The binder, an antibody Fv, covers a surface of pyrroloquinoline quinone biosynthesis protein D from Sphingomonadales where short strands and loops meet a group of helices. Aromatic and aliphatic side chains lie among many acidic ones across this face.

Target sequence: MTDALRKLDDTYSETAIDDEIVLMSLRSGDFFSLQGTARSIWLLIDGSRTRANIVAALAAEYGVEPGAIAPDLDAFVAELQGVGVLAGG

Starting design: VH: QVQLQQSGPELVKPGASVKMSCKASGYGARFSSIGWVKQRTGQGLEWIGEIYPIKGNTYYNEKFKDKATLTADKSSNTAYMQLSSLTSEDSAVYFCARIGFGLYRPMDYWGQGTTVTVSS VL: DIELTQSPASLSASVGETVTITCRASGNIFGNLAWYQQKQGKSPQLLVYKASILADGVPSRFSGSGSGTQYSLKINSLQPEDFGSYYCQHYLSRYPPTFGGGTKLEIK

This is the structural model for those sequences.
């Protein structure tokens, strides 16, 4: 798939605890907490799903139109790219 | 833009319970967690807990776990906090706020506050 | 739990001055720190998150800095609308996201 979102697995470690995923950047040592919608998006990024695939999956899960969640997905993707755990940007 | 509208002020007696609401509106509001904060007159801010309305997950400050109960109605995008066994120490303004759902989880949009007055 | 020690508790300054407020954490919070402004009778407003990122709409005269256990909020060229209370908050994963005790900024 062109444009599939891709994690840069060598740049972070992750630990699932209860309903949370804790990410640690191996470059900076920063910690991030992924909960709720952010956790759902992170789990959907499996190397085969595009932005559009993830928007559609979240929209279906939450019972909303794709346009209702797309800007929030885009903002989160930009954050992940900015800290270097997601390819692109 | 997210907006949080809280229910009106409450005058209640010691020993009673009160339930307040926080309705979120605006783009993306339903996908975020809602945090709750207490502020007594002239005092600082205390984090009470948070709820993720989509799944109902709750997380509490240990200080408040026997005082506050957080619930939500995801269809109306409304979070609720119930305070039980009220005492004068519970007289305060209670804020709800949206917790950013991305990597950075600050409280970025706040309700106007609900004033609770516990009087004998 | 992580405790935040905020100083000073209060300060007075003139319009045009530069002021710095500090927040010290009892353990490393890895930059997971926000700053809020609260004007009397109003709700808090987010100023800074992740120690140094300005929230949308916040004037550039505000800046945050710090790492580890030591963090600061700086206000350059203080304006009359900047008076009020300022709070730091950490949001380190797995810890209750507690607030500092606050700093009251009075404009002379």
């Amino acid at each position: 798939m062109t444009d599939a979102l891709r994690k840069l697995d060598d740049t972070y470690s992750e630990t699932a605890i209860d309903d949370e995923i804790v990410l640690m950047s191996l470059r900076s040592g920063d910690f991030f907490s992924l909960q709720g919608t952010a956790r759902s998006i992170w789990l959907l990024i499996d190397g085969s799903r595009t932005r559009a695939n993830i928007v559609a999956a979240l929209a279906a899960e939450y019972g909303v139109e794709p346009g209702a969640i797309a800007p929030d997905l885009d903002a989160f993707v930009a954050e992940l790219q900015g800290v270097g755990v997601l390819a692109g940007g | 833009q997210v907006q949080l509208q809280q229910s009106g002020p409450e005058l209640v007696k010691p020993g009673a319970s009160v339930k307040m609401s926080c309705k979120a509106s605006g783009y993306g509001a339903r996908f975020s967690s809602i945090g709750w904060v207490k502020q007594r007159t002239g005092q600082g801010l205390e984090w009470i807990g948070e709820i993720y309305p989509i799944k109902g997950n709750t997380y509490y400050n240990e200080k408040f776990k026997d005082k506050a109960t957080l619930t939500a109605d995801k269809s109306s995008n409304t979070a609720y906090m119930q305070l039980s066994s009220l005492t004068s120490e519970d007289s305060a303004v209670y804020f709800c706020a949206r917790i950013g759902f991305g990597l950075y989880r600050p409280m970025d949009y706040w309700g106007q506050g609900t004033t609770v007055t516990v009087s004998s | 739990d992580i405790e935040l020690t905020q100083s000073p508790a209060s300060l007075s300054a003139s319009v045009g001055e530069t002021v710095t407020i500090t927040c010290r954490a009892s353990g490393n919070i890895f930059g997971n720190l926000a700053w809020y402004q609260q004007k009397q009778g109003k709700s808090p407003q987010l100023l800074v998150y992740k120690a140094s990122i300005l929230a949308d709409g916040v004037p550039s005269r505000f800046s945050g800095s710090g790492s580890g256990t030591q963090y600061s909020l700086k206000i350059n060229s203080l304006q009359p609308e900047d008076f009020g209370s300022y709070y730091c908050q950490h949001y380190l994963s797995r810890y209750p996201p507690t607030f500092g005790g606050g700093t009251k900024l009075e404009i002379k």

Residues are numbered sequentially along each chain, not by an antibody scheme. Every structure here is computed, and the effect of each swap is inferred from the modelled interface rather than measured.

## Design 1: heavy-chain 103 and 104

Heavy-chain Leu103 goes to Arg and Tyr104 to His. The leucine packs against target Phe32, Phe76, Glu79, Leu80 and Val83, and the tyrosine against Phe32 and Glu79. Predicted affinity decreases sharply from the start, and no reliable pose emerges. A charge probably suits this largely hydrophobic patch poorly, though either swap could contribute.

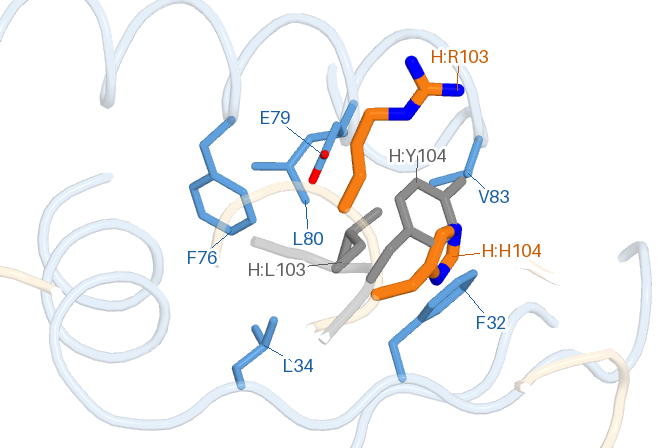
Heavy-chain Leu103 to Arg and Tyr104 to His, laid onto the earlier pose near Phe32, Phe76 and Glu79, with old side chains gray, new ones orange and target residues blue. Dashes in these pictures mark polar contacts in a single prediction; only those that persist from model to model count as bonds in the text.

## Design 2: light-chain 93

Light-chain Ser93, which hydrogen-bonds to target Glu20 and rests on target Ser33, goes to Val. Predicted affinity is essentially unchanged. Valine gives up the bond but packs on target Val22 and Ser33, perhaps an even trade.

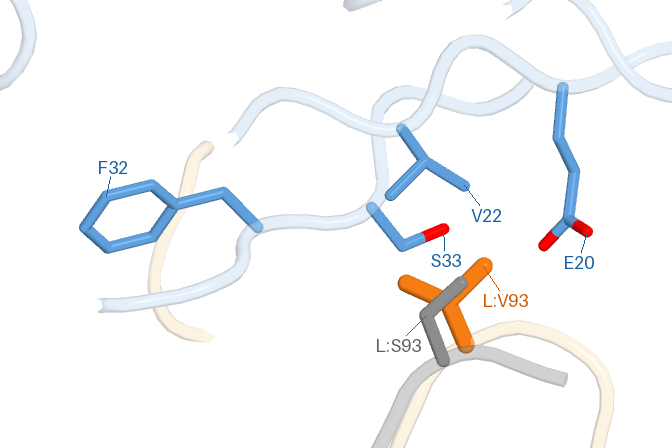
Light-chain Ser93 to Val beside target Glu20, Val22 and Ser33.

## Design 3: heavy-chain 52, light-chain 30

This design takes heavy-chain Tyr52 to Asp and light-chain Phe30 to Tyr. Tyr52 lies on target Gly36 and hydrogen-bonds to Thr37 and Tyr62, while Phe30 rests on target Phe31. Predicted affinity holds about level. The new tyrosine keeps its ring contact, but the aspartate only grazes Gly36, and heavy-chain Phe31 stops packing on target Thr37. The bonds from Tyr52 appear dispensable, unless the other swap compensates.

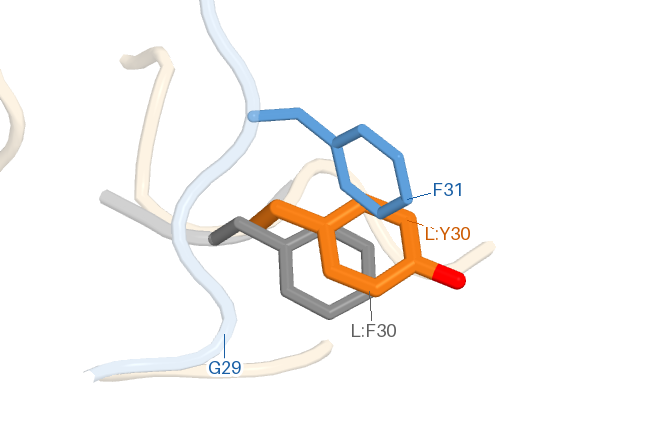
Light-chain Phe30 to Tyr beside target Gly29 and Phe31.

## Design 4: heavy-chain 104, light-chain 94

Heavy-chain Tyr104 goes to Ile and light-chain Arg94 to Lys. The tyrosine covers target Phe32 and Glu79; the arginine packs on target Ile17 and forms salt bridges with Asp18 and Glu20. Together the swaps decrease predicted affinity. Isoleucine hardly reaches Glu79 and lysine hardly reaches Glu20, losses that seem to outweigh new hydrogen bonds elsewhere, to target Asp72 and Tyr62.

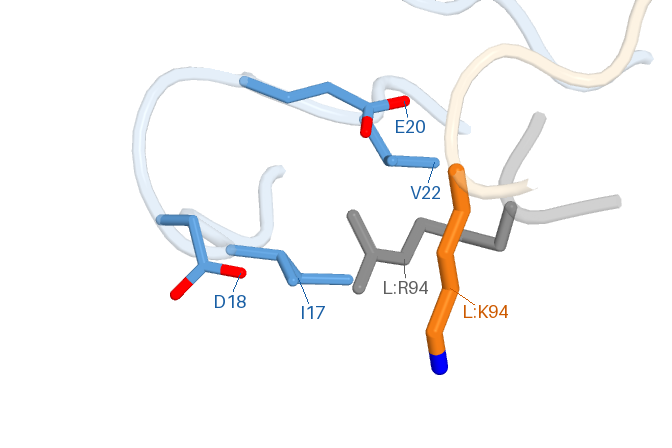
Light-chain Arg94 to Lys near target Ile17, Asp18 and Glu20.

## Design 5: heavy-chain 30

Heavy-chain Arg30, which only brushes target Val64, goes to Ile. Predicted affinity increases, and this design replaces the start as the current lead. Isoleucine packs against Val64, probably a better match for that nonpolar side chain than a long, charged arginine. Heavy-chain Lys55 also gains packing on target Glu61.

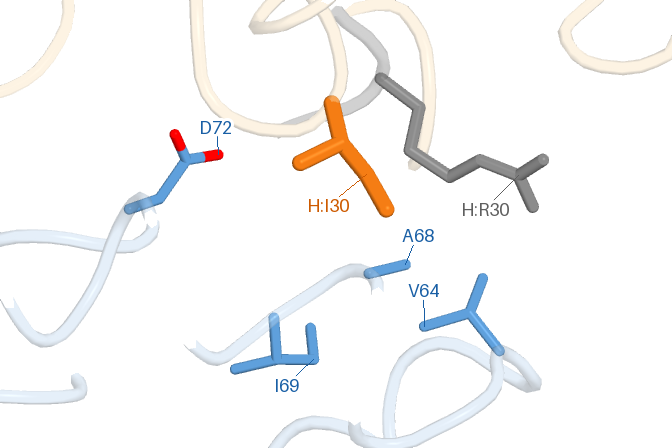
Heavy-chain Arg30 to Ile near target Val64, Ala68 and Asp72.

## Design 6: heavy-chain 31 and 105

The swaps are heavy-chain Phe31 to Glu and Arg105 to Gly. In the current lead, the ring sits among target Thr37, Tyr62, Ile69 and Asp72, and the arginine hydrogen-bonds to target Gln35. A steep decrease in predicted affinity follows, with no dependable pose. Glutamate would put an acid beside Asp72 in a partly hydrophobic site, and glycine offers Gln35 no side chain; either could be costly.

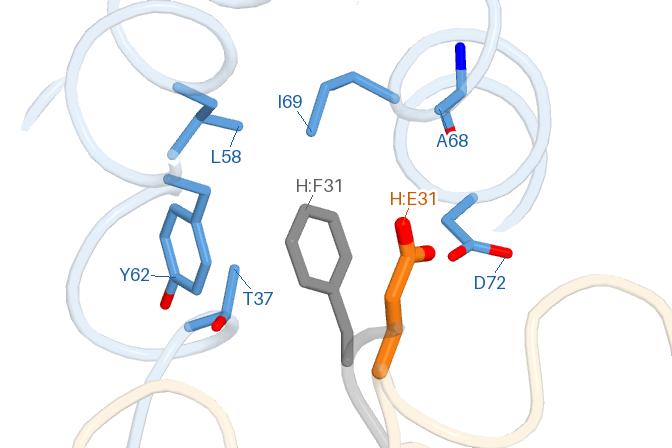
Heavy-chain Phe31 to Glu, laid onto the earlier pose among target Thr37, Tyr62, Ile69 and Asp72.

## Design 7: heavy-chain 102 and 103

Heavy-chain Gly102 goes to Asn and Leu103 to Met. The glycine skims target Ser33, Phe76 and Glu79, while the leucine fills its hydrophobic patch and bonds to Glu79 through its backbone. Predicted affinity decreases greatly. Asparagine hydrogen-bonds to Glu79, but methionine loses both the Phe76 contact and the backbone bond. The cause may be methionine's different shape, the loss of glycine's flexibility, or both.

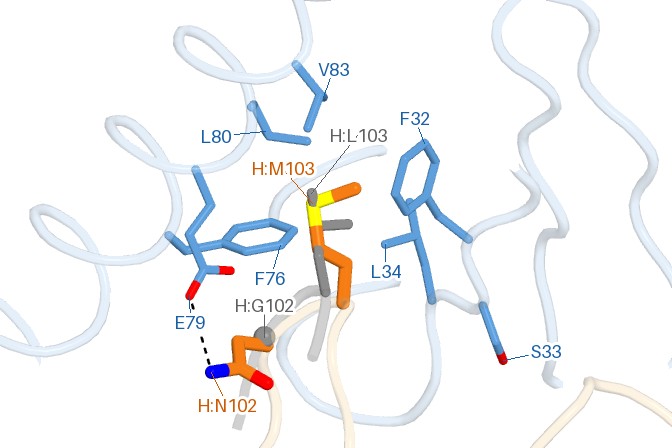
Heavy-chain Gly102 to Asn and Leu103 to Met near target Phe32, Phe76 and Glu79.

## Design 8: heavy-chain 101

Heavy-chain Phe101, packed against target Thr37, Ala38, Ile41, Asp72 and Phe76, goes to Trp. The result is a decrease in predicted affinity. Tryptophan touches the same residues; elsewhere, heavy-chain Tyr52 gains a bond to Thr37 and heavy-chain Lys55 loses its packing on target Glu61. These contacts do not clearly explain the decrease.

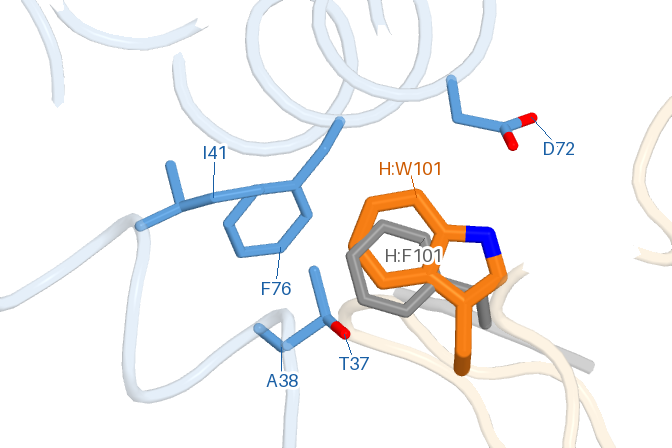
Heavy-chain Phe101 to Trp among target Thr37, Ala38, Ile41, Asp72 and Phe76.

## Design 9: heavy-chain 103 and 105

Heavy-chain Leu103 goes to Ser and Arg105 to His, altering the contacts with the target's Phe32 and Phe76 patch and with its Gln35. Predicted affinity decreases sharply, and the pose is uncertain. Small, polar serine probably leaves the patch unfilled, although histidine may share responsibility.

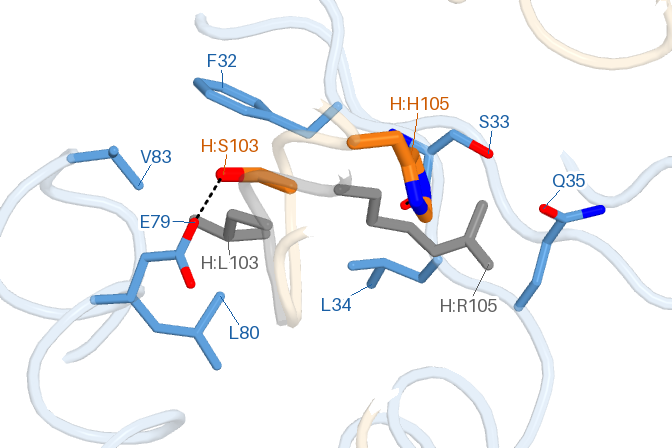
Heavy-chain Leu103 to Ser and Arg105 to His near target Phe32, Gln35 and Glu79.

## Design 10: heavy-chain 101 and 105

Heavy-chain Phe101 goes to Trp and Arg105 to Trp. The first sits between target Thr37 and Phe76, and the second hydrogen-bonds to target Gln35. Predicted affinity increases, so both swaps enter the current lead. Trp101 keeps the same neighbors, while Trp105 packs across target Ser33 and Gln35, and light-chain Ser93 loses a bond to that serine. Since Trp101 alone was unfavorable, the gain points to Trp105, whose broad ring may cover this surface better. Whether it needs Trp101 is untested.

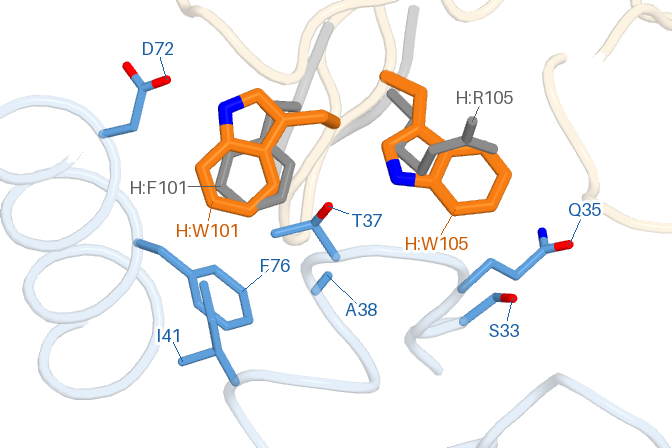
Heavy-chain Phe101 to Trp and Arg105 to Trp with target Ser33, Gln35, Thr37 and Phe76.

## Design 11: heavy-chain 105, light-chain 94

This design takes heavy-chain Trp105 to Leu and light-chain Arg94 to Lys. The tryptophan covers target Ser33 and Gln35, and the arginine forms a salt bridge with target Glu20. Predicted affinity decreases by a wide margin. Both replacements make only glancing contact with those partners. Keeping hydrophobicity and charge seems insufficient without the original shapes, though the effects cannot be separated.

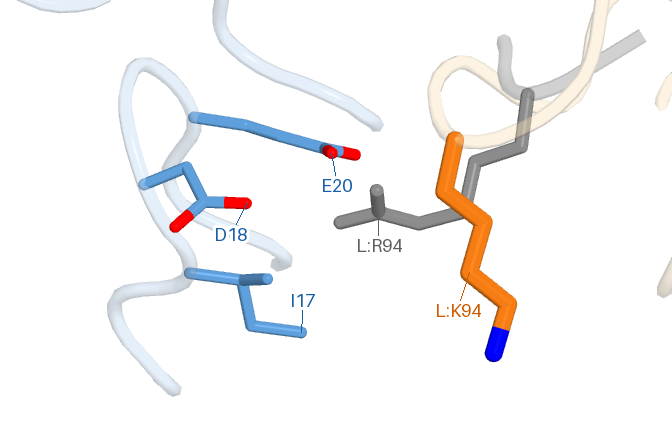
Light-chain Arg94 to Lys near target Ile17, Asp18 and Glu20.

## Design 12: heavy-chain 28

Heavy-chain Gly28, in faint contact with target Asp72, goes to Ser. Predicted affinity decreases. Serine adds hydrogen bonds to Asp72 and the backbone of target Ala68, so the contacts do not account for the result. The loop may prefer glycine's backbone freedom.

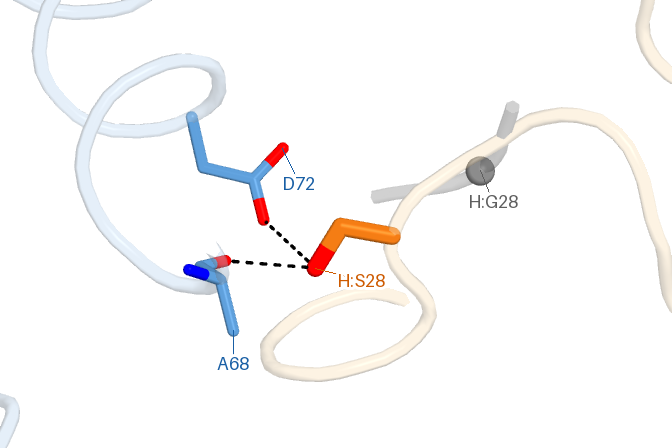
Heavy-chain Gly28 to Ser beside target Ala68 and Asp72.

## Design 13: heavy-chain 103 and 104

Heavy-chain Leu103 goes to Ala and Tyr104 to Glu. Both original residues pack on target Phe32 and Glu79, with leucine also reaching Phe76, Leu80 and Val83. The decrease in predicted affinity is large, and the model settles on no trustworthy pose. Alanine likely underfills the patch, and glutamate may be repelled by Glu79.

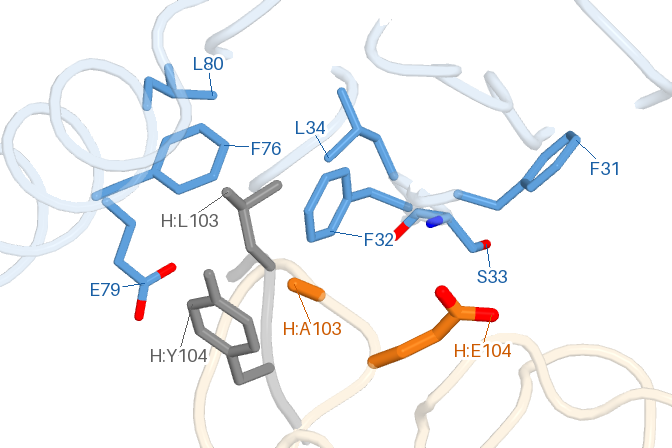
Heavy-chain Leu103 to Ala and Tyr104 to Glu, laid onto the earlier pose near target Phe32, Phe76 and Glu79.

## Design 14: heavy-chain 33, light-chain 95

The swaps are heavy-chain Ser33 to Pro and light-chain Tyr95 to Gln. Neither original residue touches the target consistently. Predicted affinity increases, and the pair joins the current lead. The replacements make no lasting contact either, so any benefit is presumably indirect. Proline could stiffen its loop, but neither swap is tested alone.

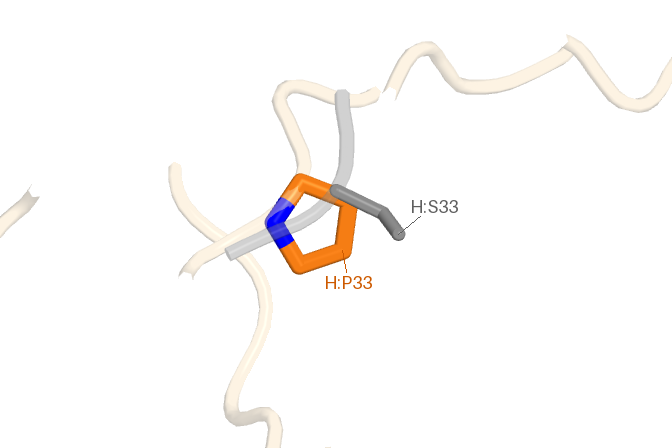
Heavy-chain Ser33 to Pro, with no target residue close enough to draw.

## Design 15: heavy-chain 103, light-chain 50

Heavy-chain Leu103 goes to Arg and light-chain Lys50 to Ile. The leucine occupies the patch around target Phe32 and Phe76, and the lysine hydrogen-bonds to the backbone of target Phe31. Predicted affinity decreases steeply, with no credible pose. Arginine again brings charge to a hydrophobic site, and an isoleucine side chain cannot supply lysine's bond, so both may contribute.

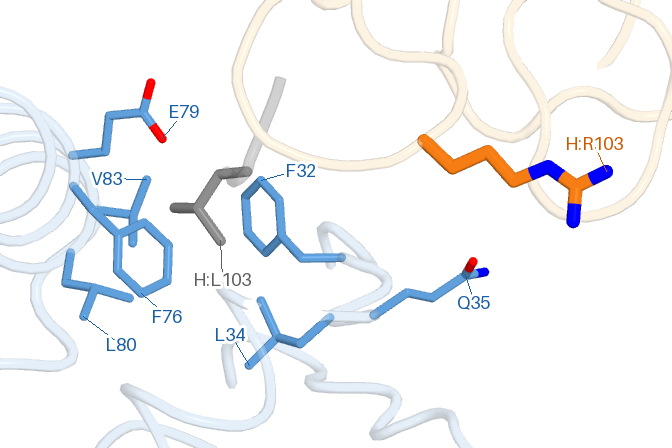
Heavy-chain Leu103 to Arg, laid onto the earlier pose near target Phe32, Phe76 and Leu80.

## Design 16: heavy-chain 103

Heavy-chain Leu103 goes to Ile, with no other swap. Leucine contacts target Phe32, Phe76, Glu79, Leu80 and Val83. Predicted affinity decreases sharply. Isoleucine retains the backbone bond to Glu79 but no longer packs on Phe76 or Leu80. The two side chains are alike in size and hydrophobicity, which suggests that this site selects for shape, down to where the side chain branches.

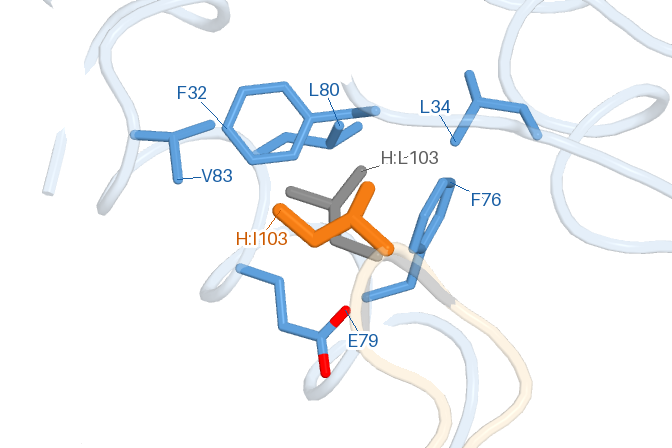
Heavy-chain Leu103 to Ile among target Phe32, Phe76, Glu79, Leu80 and Val83.

## The resulting binder

Design 14 is the best overall, with a confidently modelled interface and predicted affinity far above the start. It carries heavy-chain Arg30 to Ile, Ser33 to Pro, Phe101 to Trp and Arg105 to Trp, plus light-chain Tyr95 to Gln.

Final design: VH: QVQLQQSGPELVKPGASVKMSCKASGYGAIFSPIGWVKQRTGQGLEWIGEIYPIKGNTYYNEKFKDKATLTADKSSNTAYMQLSSLTSEDSAVYFCARIGWGLYWPMDYWGQGTTVTVSS VL: DIELTQSPASLSASVGETVTITCRASGNIFGNLAWYQQKQGKSPQLLVYKASILADGVPSRFSGSGSGTQYSLKINSLQPEDFGSYYCQHYLSRQPPTFGGGTKLEIK

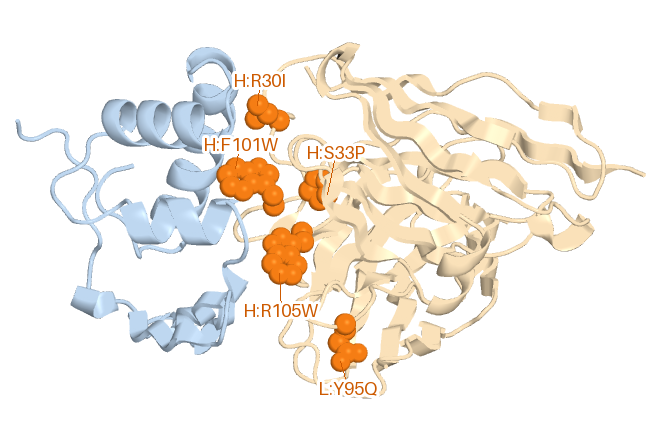
The final complex, with the target pale blue, the binder pale orange and side chains that differ from the start as orange spheres.

## What this target wants

The predictions favor leucine at heavy-chain 103, seated against target Phe32, Phe76, Leu80 and Val83 with its backbone bonded to Glu79. Every design that replaces it fares far worse. Around it they favor aromatic heavy-chain residues: Tyr104 over target Phe32 and Glu79, Trp105 over target Ser33 and Gln35, and a ring at 101 beside target Ile41 and Phe76. Tryptophan at 101 is supported only together with Trp105.

Heavy-chain Ile30 and Phe31 supply hydrophobic cover for target Val64, Tyr62 and Ile69. At the edges, heavy-chain Lys55 pairs with target Glu61, light-chain Arg94 with target Asp19 and Glu20, and light-chain Lys50 with the backbone of target Phe31. Heavy-chain Pro33 and light-chain Gln95 are favored as a pair, while heavy-chain 52 and light-chain 30 and 93 appear more tolerant.

The predictions argue against reshaping heavy-chain Leu103 or giving up heavy-chain Gly28 for a serine's extra hydrogen bonds. On the weaker evidence of paired swaps, they also disfavor acids at heavy-chain 31 and 104, asparagine at heavy-chain 102 and lysine at light-chain 94.